The target is a lysozyme from Campylobacter.

Target sequence: MTHLSNDGQNLLKNIEKLRLKPYNDQNGKEITSYVKGATIGYGHLIGQNEWDLYKNGITLQEADKLFKSDLLPFENAVKNSINSSLAQNEFDALVILCFNIGIDNFKNSFVAKIINGEKTGYKTLKEAWMAWNKSQNKVMQGLINRRNAEYKLYIQGGYEKW

Starting binder: MKYEDLSPENKKLADAFTEKVKKIFGGDSPLSGIKVAAQTDEGIDLVFDMIMEQFEDNAVLAYFLSDVLIKAYLAWRAKQ

All structures and binding effects described here are computed predictions, not measurements.

The first variant carries I44F, in helix 3 of the binder, and predicted affinity increases over the starting design. Isoleucine rests against the target's K65, and phenylalanine keeps the same partner. A lysine has a long hydrocarbon stem beneath its charged tip, and a flat ring may cover that stem better than a branched side chain does. This variant becomes the baseline, the design that receives further edits until another outperforms it.

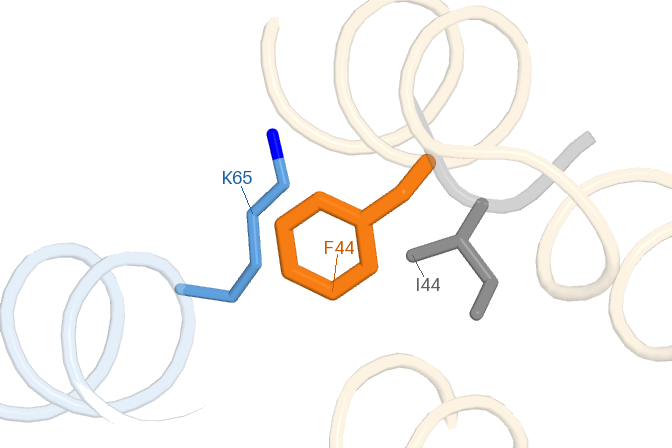
I44F beside target K65, with the old side chain in gray, the new one in orange and the target residue in blue. Dashes in these pictures mark polar contacts in a single prediction; some don't hold up in repeat predictions, and the text doesn't count them.

With F48V, one turn along helix 3, the modelled interface deteriorates sharply. F48 lies across target K68, S69 and L72, whereas valine only grazes H3 and L72. Other contacts rearrange too: binder D41 replaces D45 in a salt bridge to target K65, and binder D57 loses its bridge to K79. Valine is probably too short to fill the space the ring occupies. The baseline keeps F48.

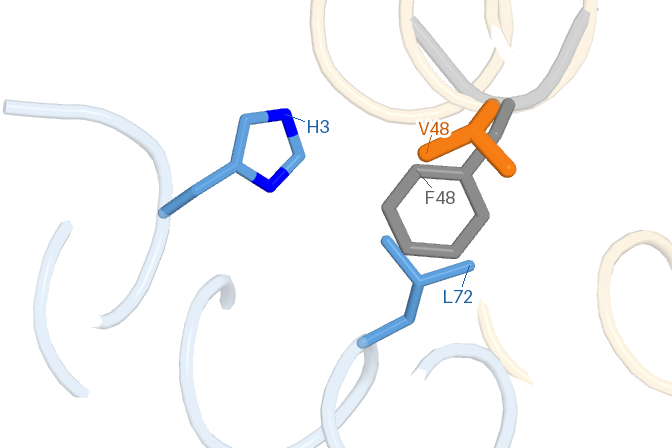
F48V with target H3 and L72, the old binder superimposed on the new pose.

D67T, in helix 4, leaves predicted affinity about the same. The aspartate sits near another negative charge, target E50, while the neutral threonine just brushes target S69. Removing a like-charge pair can look like an easy gain, but this repulsion may be weak, as it often is when water surrounds the charges. The edit is not carried forward.

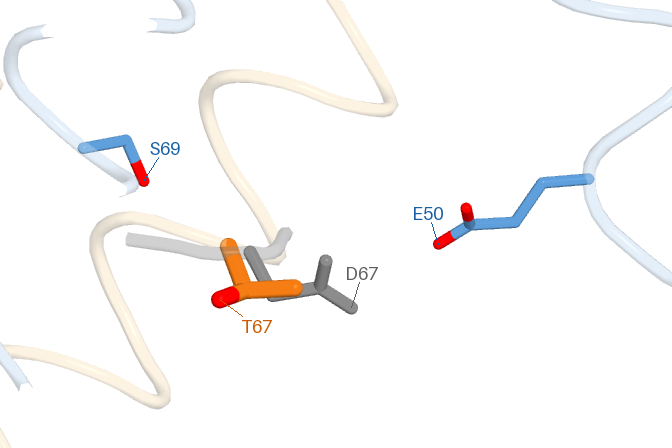
D67T with target E50 and S69.

The variant with F44W underperforms the baseline in silico by a wide margin. Tryptophan leans on target K65 just as phenylalanine does, and the salt bridge to that lysine passes from binder D45 to D41. These contacts do not account for so large a loss, although the bulkier ring may be hard to accommodate. F44 stays.

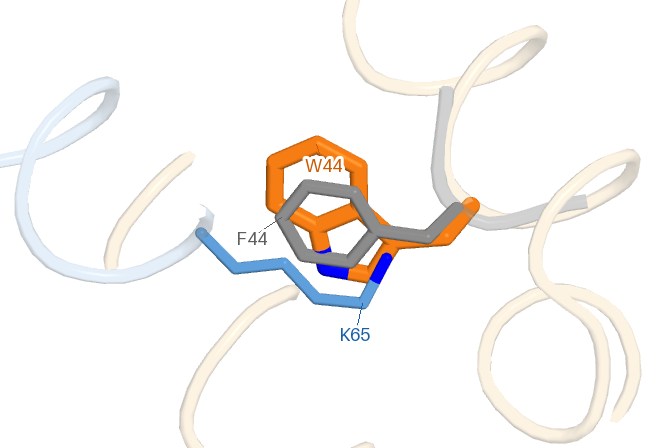
F44W next to target K65.

Next comes G33S+E56D+I70Y, and predicted affinity falls steeply. The variant has no reliable modelled placement on the target, so only the old contacts offer clues. G33, in helix 2, has no consistent partner. E56, in the loop between helices 3 and 4, hydrogen-bonds to target M1 and K79, and I70, in helix 4, nestles against target K65 and L66. Crowding by the larger tyrosine is a plausible cause, but the edits cannot be judged separately, and none is kept.

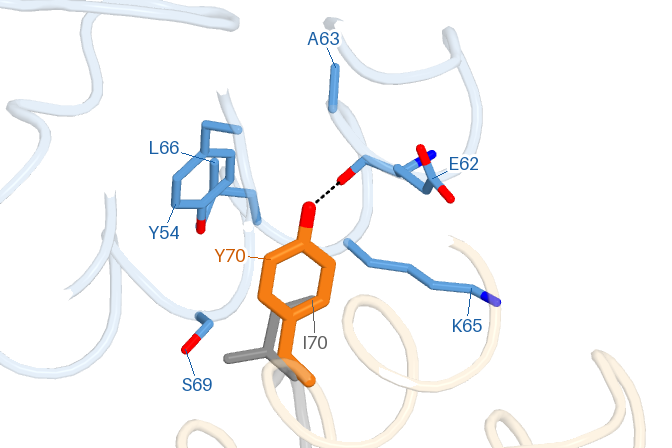
I70Y among target Y54, E62, A63, K65, L66 and S69.

A59V, near the start of helix 4, brings a large decrease in predicted affinity. Alanine makes only glancing contact with target N76. Valine presses on both L72 and N76, while farther along the helix binder I70 loses its contact with target K65. The branched side chain may act as a wedge where the proteins approach closely, so added local contact need not mean a better overall fit. The baseline retains alanine.

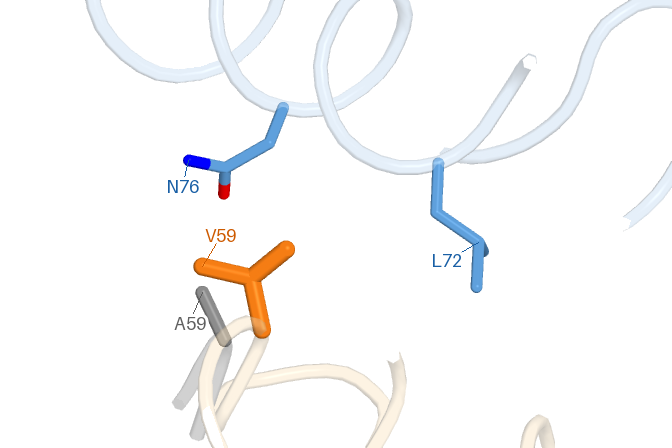
A59V with target L72 and N76.

The helix 4 edit Y63S performs on a par with the baseline in silico. Tyrosine covers target L72 and P73 and hydrogen-bonds to N76. Serine scarcely reaches the first two and loses the bond, while binder I70 picks up a contact with target S69. The ring apparently contributes less than its contacts suggest. With nothing gained, Y63 remains.

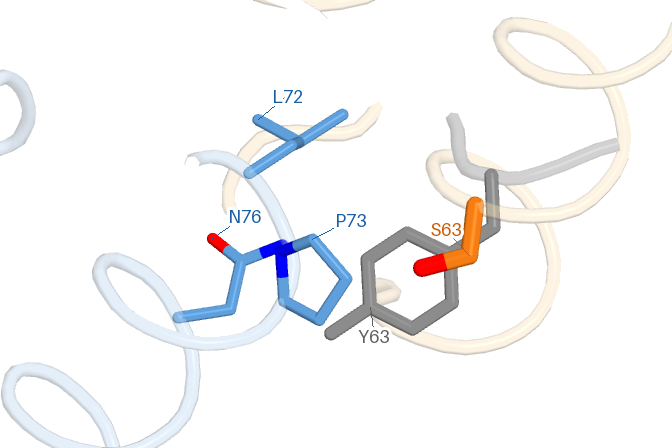
Y63S with target L72, P73 and N76.

Under E56L+K71Y, the modelled interface deteriorates markedly. In the loop, leucine gives up glutamate's hydrogen bonds to target M1 and K79 and settles against T2. In helix 4, tyrosine preserves lysine's contact with target L53 but trades the salt bridge to E50 for a hydrogen bond. The binder also shifts on the target. Either the loss of polar contacts in the loop or the new ring could be responsible, and both edits are dropped.

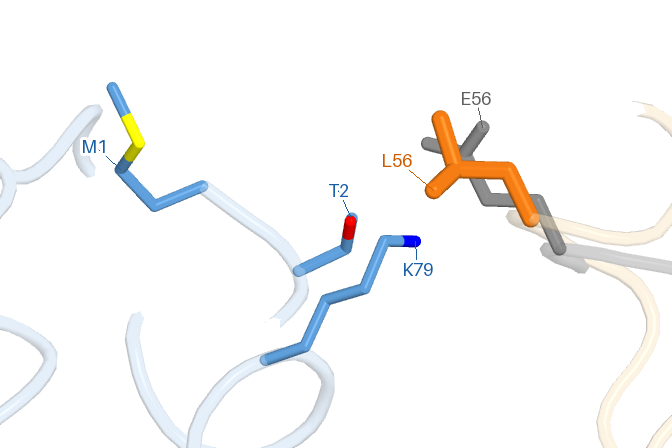
E56L with target M1, T2 and K79.

F48Y adds just a hydroxyl to the helix 3 ring, and predicted affinity falls a long way. Phenylalanine's close fit against target K68, S69 and L72 gives way to faint contact with K68 and S69. A hydroxyl needs both room and a hydrogen-bond partner, and this site may offer neither. Together with the valine result, this suggests that position 48 needs a side chain with phenylalanine's size and nonpolar character. The baseline is unchanged.

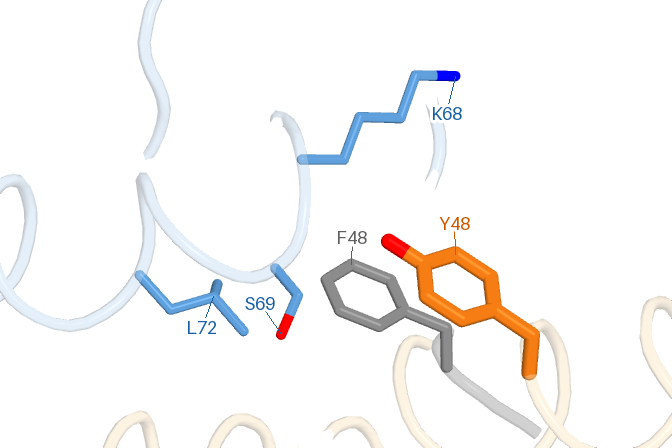
F48Y with target K68, S69 and L72.

The combination F44N+D45S+K71G outperforms the baseline in silico. In helix 3, N44 only skims target K65, and S45 makes a hydrogen bond to K65 in place of aspartate's salt bridges to K65 and K68. In helix 4, glycine loses the bridge to target E50 and most of the contact with L53. These sparser contacts do not explain the gain, and one helpful edit could be hiding the cost of the others. All three pass into the new baseline.

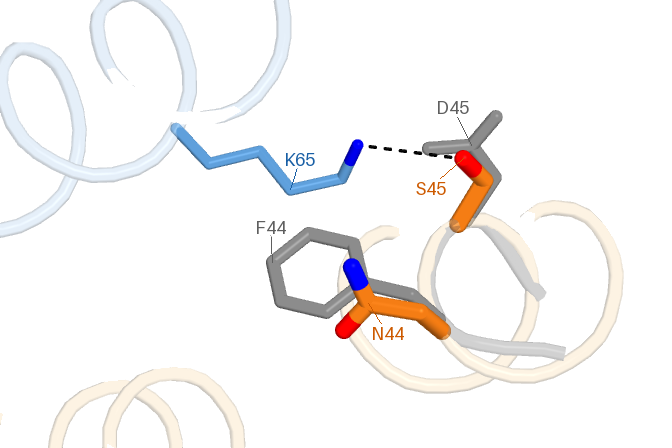
D45S and F44N around target K65, the old binder superimposed on the new pose.

With I70M+R77A, both in helix 4, predicted affinity decreases greatly, and the binder's position on the target becomes uncertain. In the baseline, I70 sits against target K65 and L66, while R77 forms a salt bridge with target E62 and a hydrogen bond to the backbone of G57. An alanine side chain can make neither polar interaction, and flexible methionine may fit less snugly than isoleucine. Either change could matter, and neither is retained.

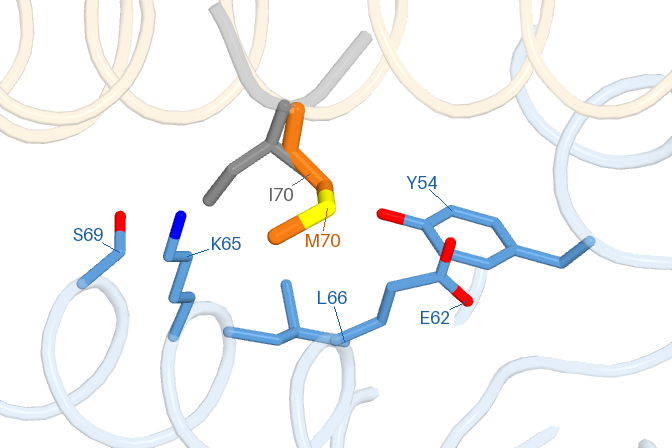
I70M among target Y54, E62, K65, L66 and S69.

N44E+A59M+Y63N underperforms severely in silico, again without a dependable model of the complex. Before the edits, N44 lightly touches target K65, A59 lies against L72 and N76, and Y63 spans S69, L72 and P73. Since valine alone is costly at position 59 and serine is tolerated at 63, the bulk of methionine is a reasonable suspect, though this variant does not isolate it. The baseline stands.

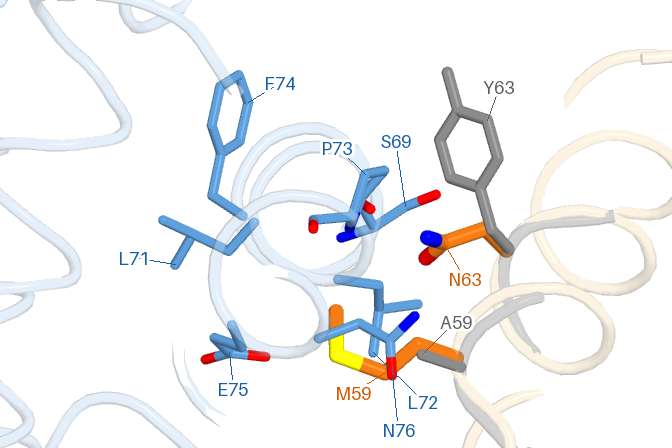
Y63N and A59M with nearby target residues, including S69, L72, P73 and N76.

G71K returns lysine to helix 4, and the modelled interface improves. Where glycine hardly reaches target L53, lysine lies along E50 and L53 and forms a salt bridge with E50. Binder E56 also gains contact with target H3, including a backbone hydrogen bond. Packing, charge pairing and lysine's greater tendency to form a helix may all contribute. The result suggests that the earlier triple edit gained despite its glycine. K71 joins N44 and S45 in the baseline.

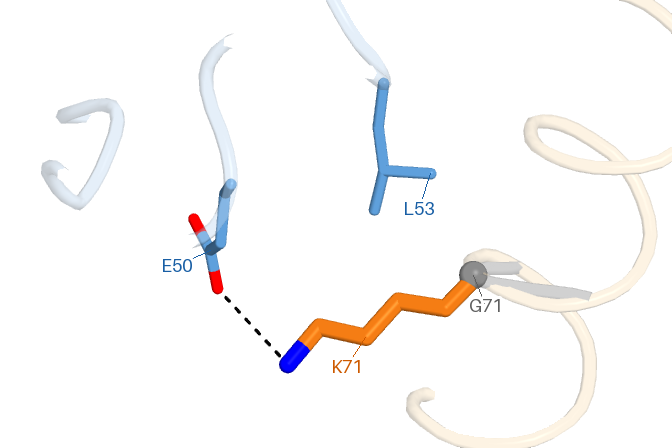
G71K with target E50 and L53.

For N44F+Y73R, predicted affinity rises. Asparagine at 44 contacts only target K65, whereas phenylalanine spreads over Q61, E62 and K65. In helix 4, arginine keeps tyrosine's contact with target E62 and adds a salt bridge to it. Binder S45 loses its hydrogen bond to target K65, and binder E56 lets go of H3. Both broader packing and a positive charge beside an acidic residue make chemical sense, but their shares of the gain are unknown. The baseline takes both edits.

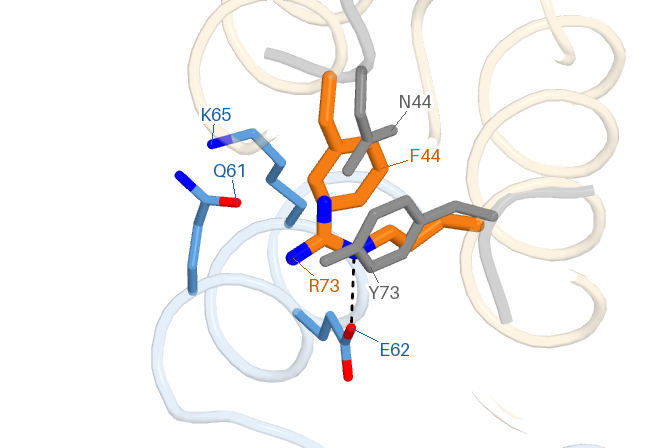
N44F and Y73R with target Q61, E62 and K65.

R77H, near the end of helix 4, makes little difference to predicted affinity. Arginine's salt bridge to target E62 and its bond to the G57 backbone are replaced by a hydrogen bond from histidine to E62. A polar contact may be enough here, perhaps because binder R73 now also pairs with that glutamate. The baseline keeps R77.

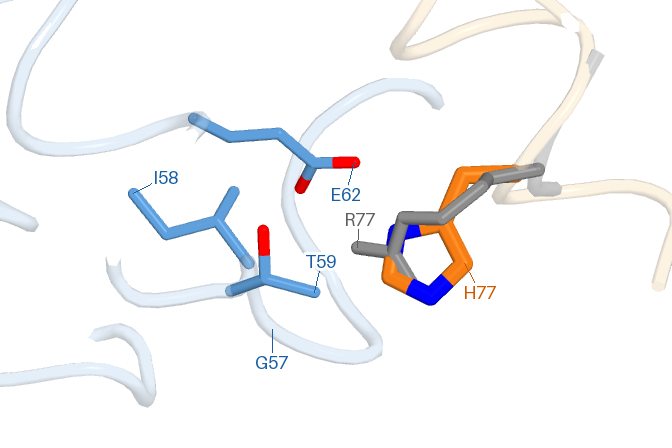
R77H with target G57, I58, T59 and E62.

The variant A14F+E56D+K71E roughly matches the baseline in silico. Position 14, in helix 1, has no lasting contact with the target in either form. The shorter acid at 56 moves its hydrogen bond from target T2 to H3. E71 still rests on target L53 but puts a negative charge near E50. Unless the other edits compensate, the salt bridge at 71 appears dispensable, and lysine's advantage over glycine may owe more to packing or helix stability. These edits are not adopted.

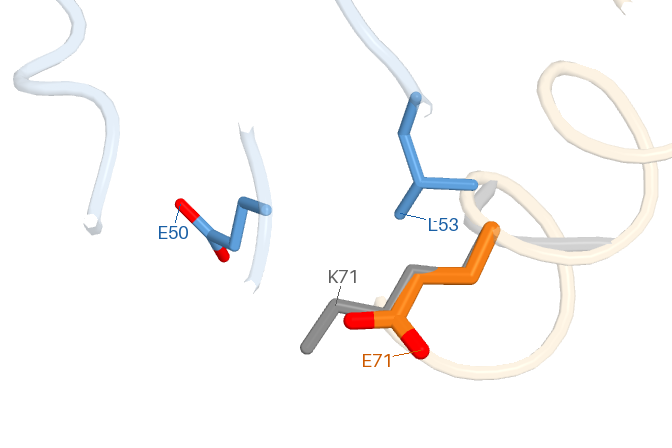
K71E with target E50 and L53.

With Y63K+L74M+R77K, all in helix 4, predicted affinity holds about level. K63 retains tyrosine's contacts with target S69, L72 and P73, adding hydrogen bonds to S69 and a salt bridge to D70. M74 keeps leucine's partners, target L53, Y54 and E62, and also reaches I58. K77 preserves the bridge to E62 but not the bond to G57. Meanwhile binder F44, I70 and K71 lose their packing against target Q61, K65 and E50, respectively. The gains and losses may cancel, and the baseline stays as it is.

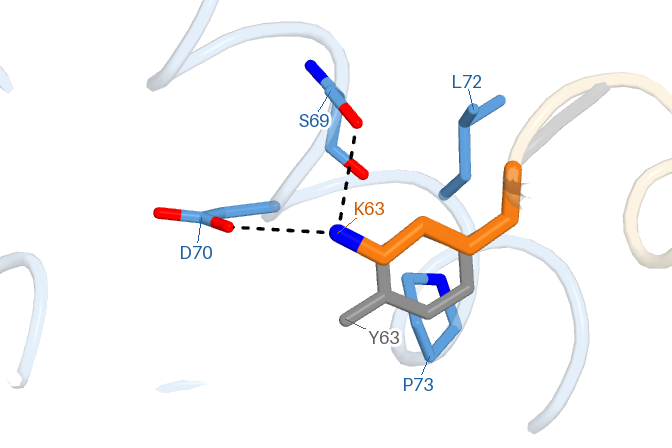
Y63K with target S69, D70, L72 and P73.

The best design overall is the starting binder with I44F+D45S+Y73R, and it outperforms the start in silico by a large margin.

Final sequence: MKYEDLSPENKKLADAFTEKVKKIFGGDSPLSGIKVAAQTDEGFSLVFDMIMEQFEDNAVLAYFLSDVLIKARLAWRAKQ

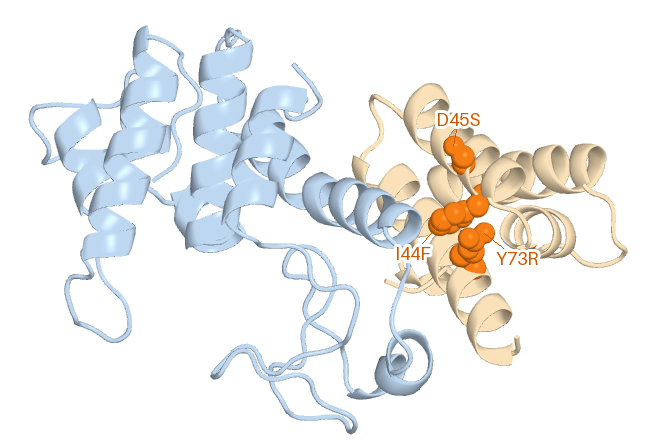
The final complex, with the target in pale blue, the binder in pale orange and the side chains changed by I44F+D45S+Y73R as orange spheres.

Against this target, the predictions favor a binder that lays helices 3 and 4 across a mostly helical surface, covering its leucines and lysine stems with nonpolar side chains. The clearest preference is for phenylalanine at binder position 48, against target K65 and K68. Phenylalanine also suits position 44, over target Q61, E62 and K65, and a small alanine suits position 59, beside N76. Isoleucine at 70, against target K65 and L66, is the cautious choice, since both variants that replace it fare badly, although each carries other edits. Position 74 meets target L53 and Y54 with leucine or, in one combination, methionine.

Among the polar positions, the predictions favor positive or hydrogen-bonding partners for target E62: arginine at binder position 73, and arginine, histidine or possibly lysine at 77. Serine at 45 belongs to the best design, though neither it nor R73 is tested alone. At 71, lysine reaching target E50 and L53 is preferred to glycine, while positions 63 and 67 appear to allow some freedom. The edits to avoid are valine or tyrosine at 48, tryptophan at 44 and added bulk at 59, along with the pairs E56L+K71Y and I70M+R77A.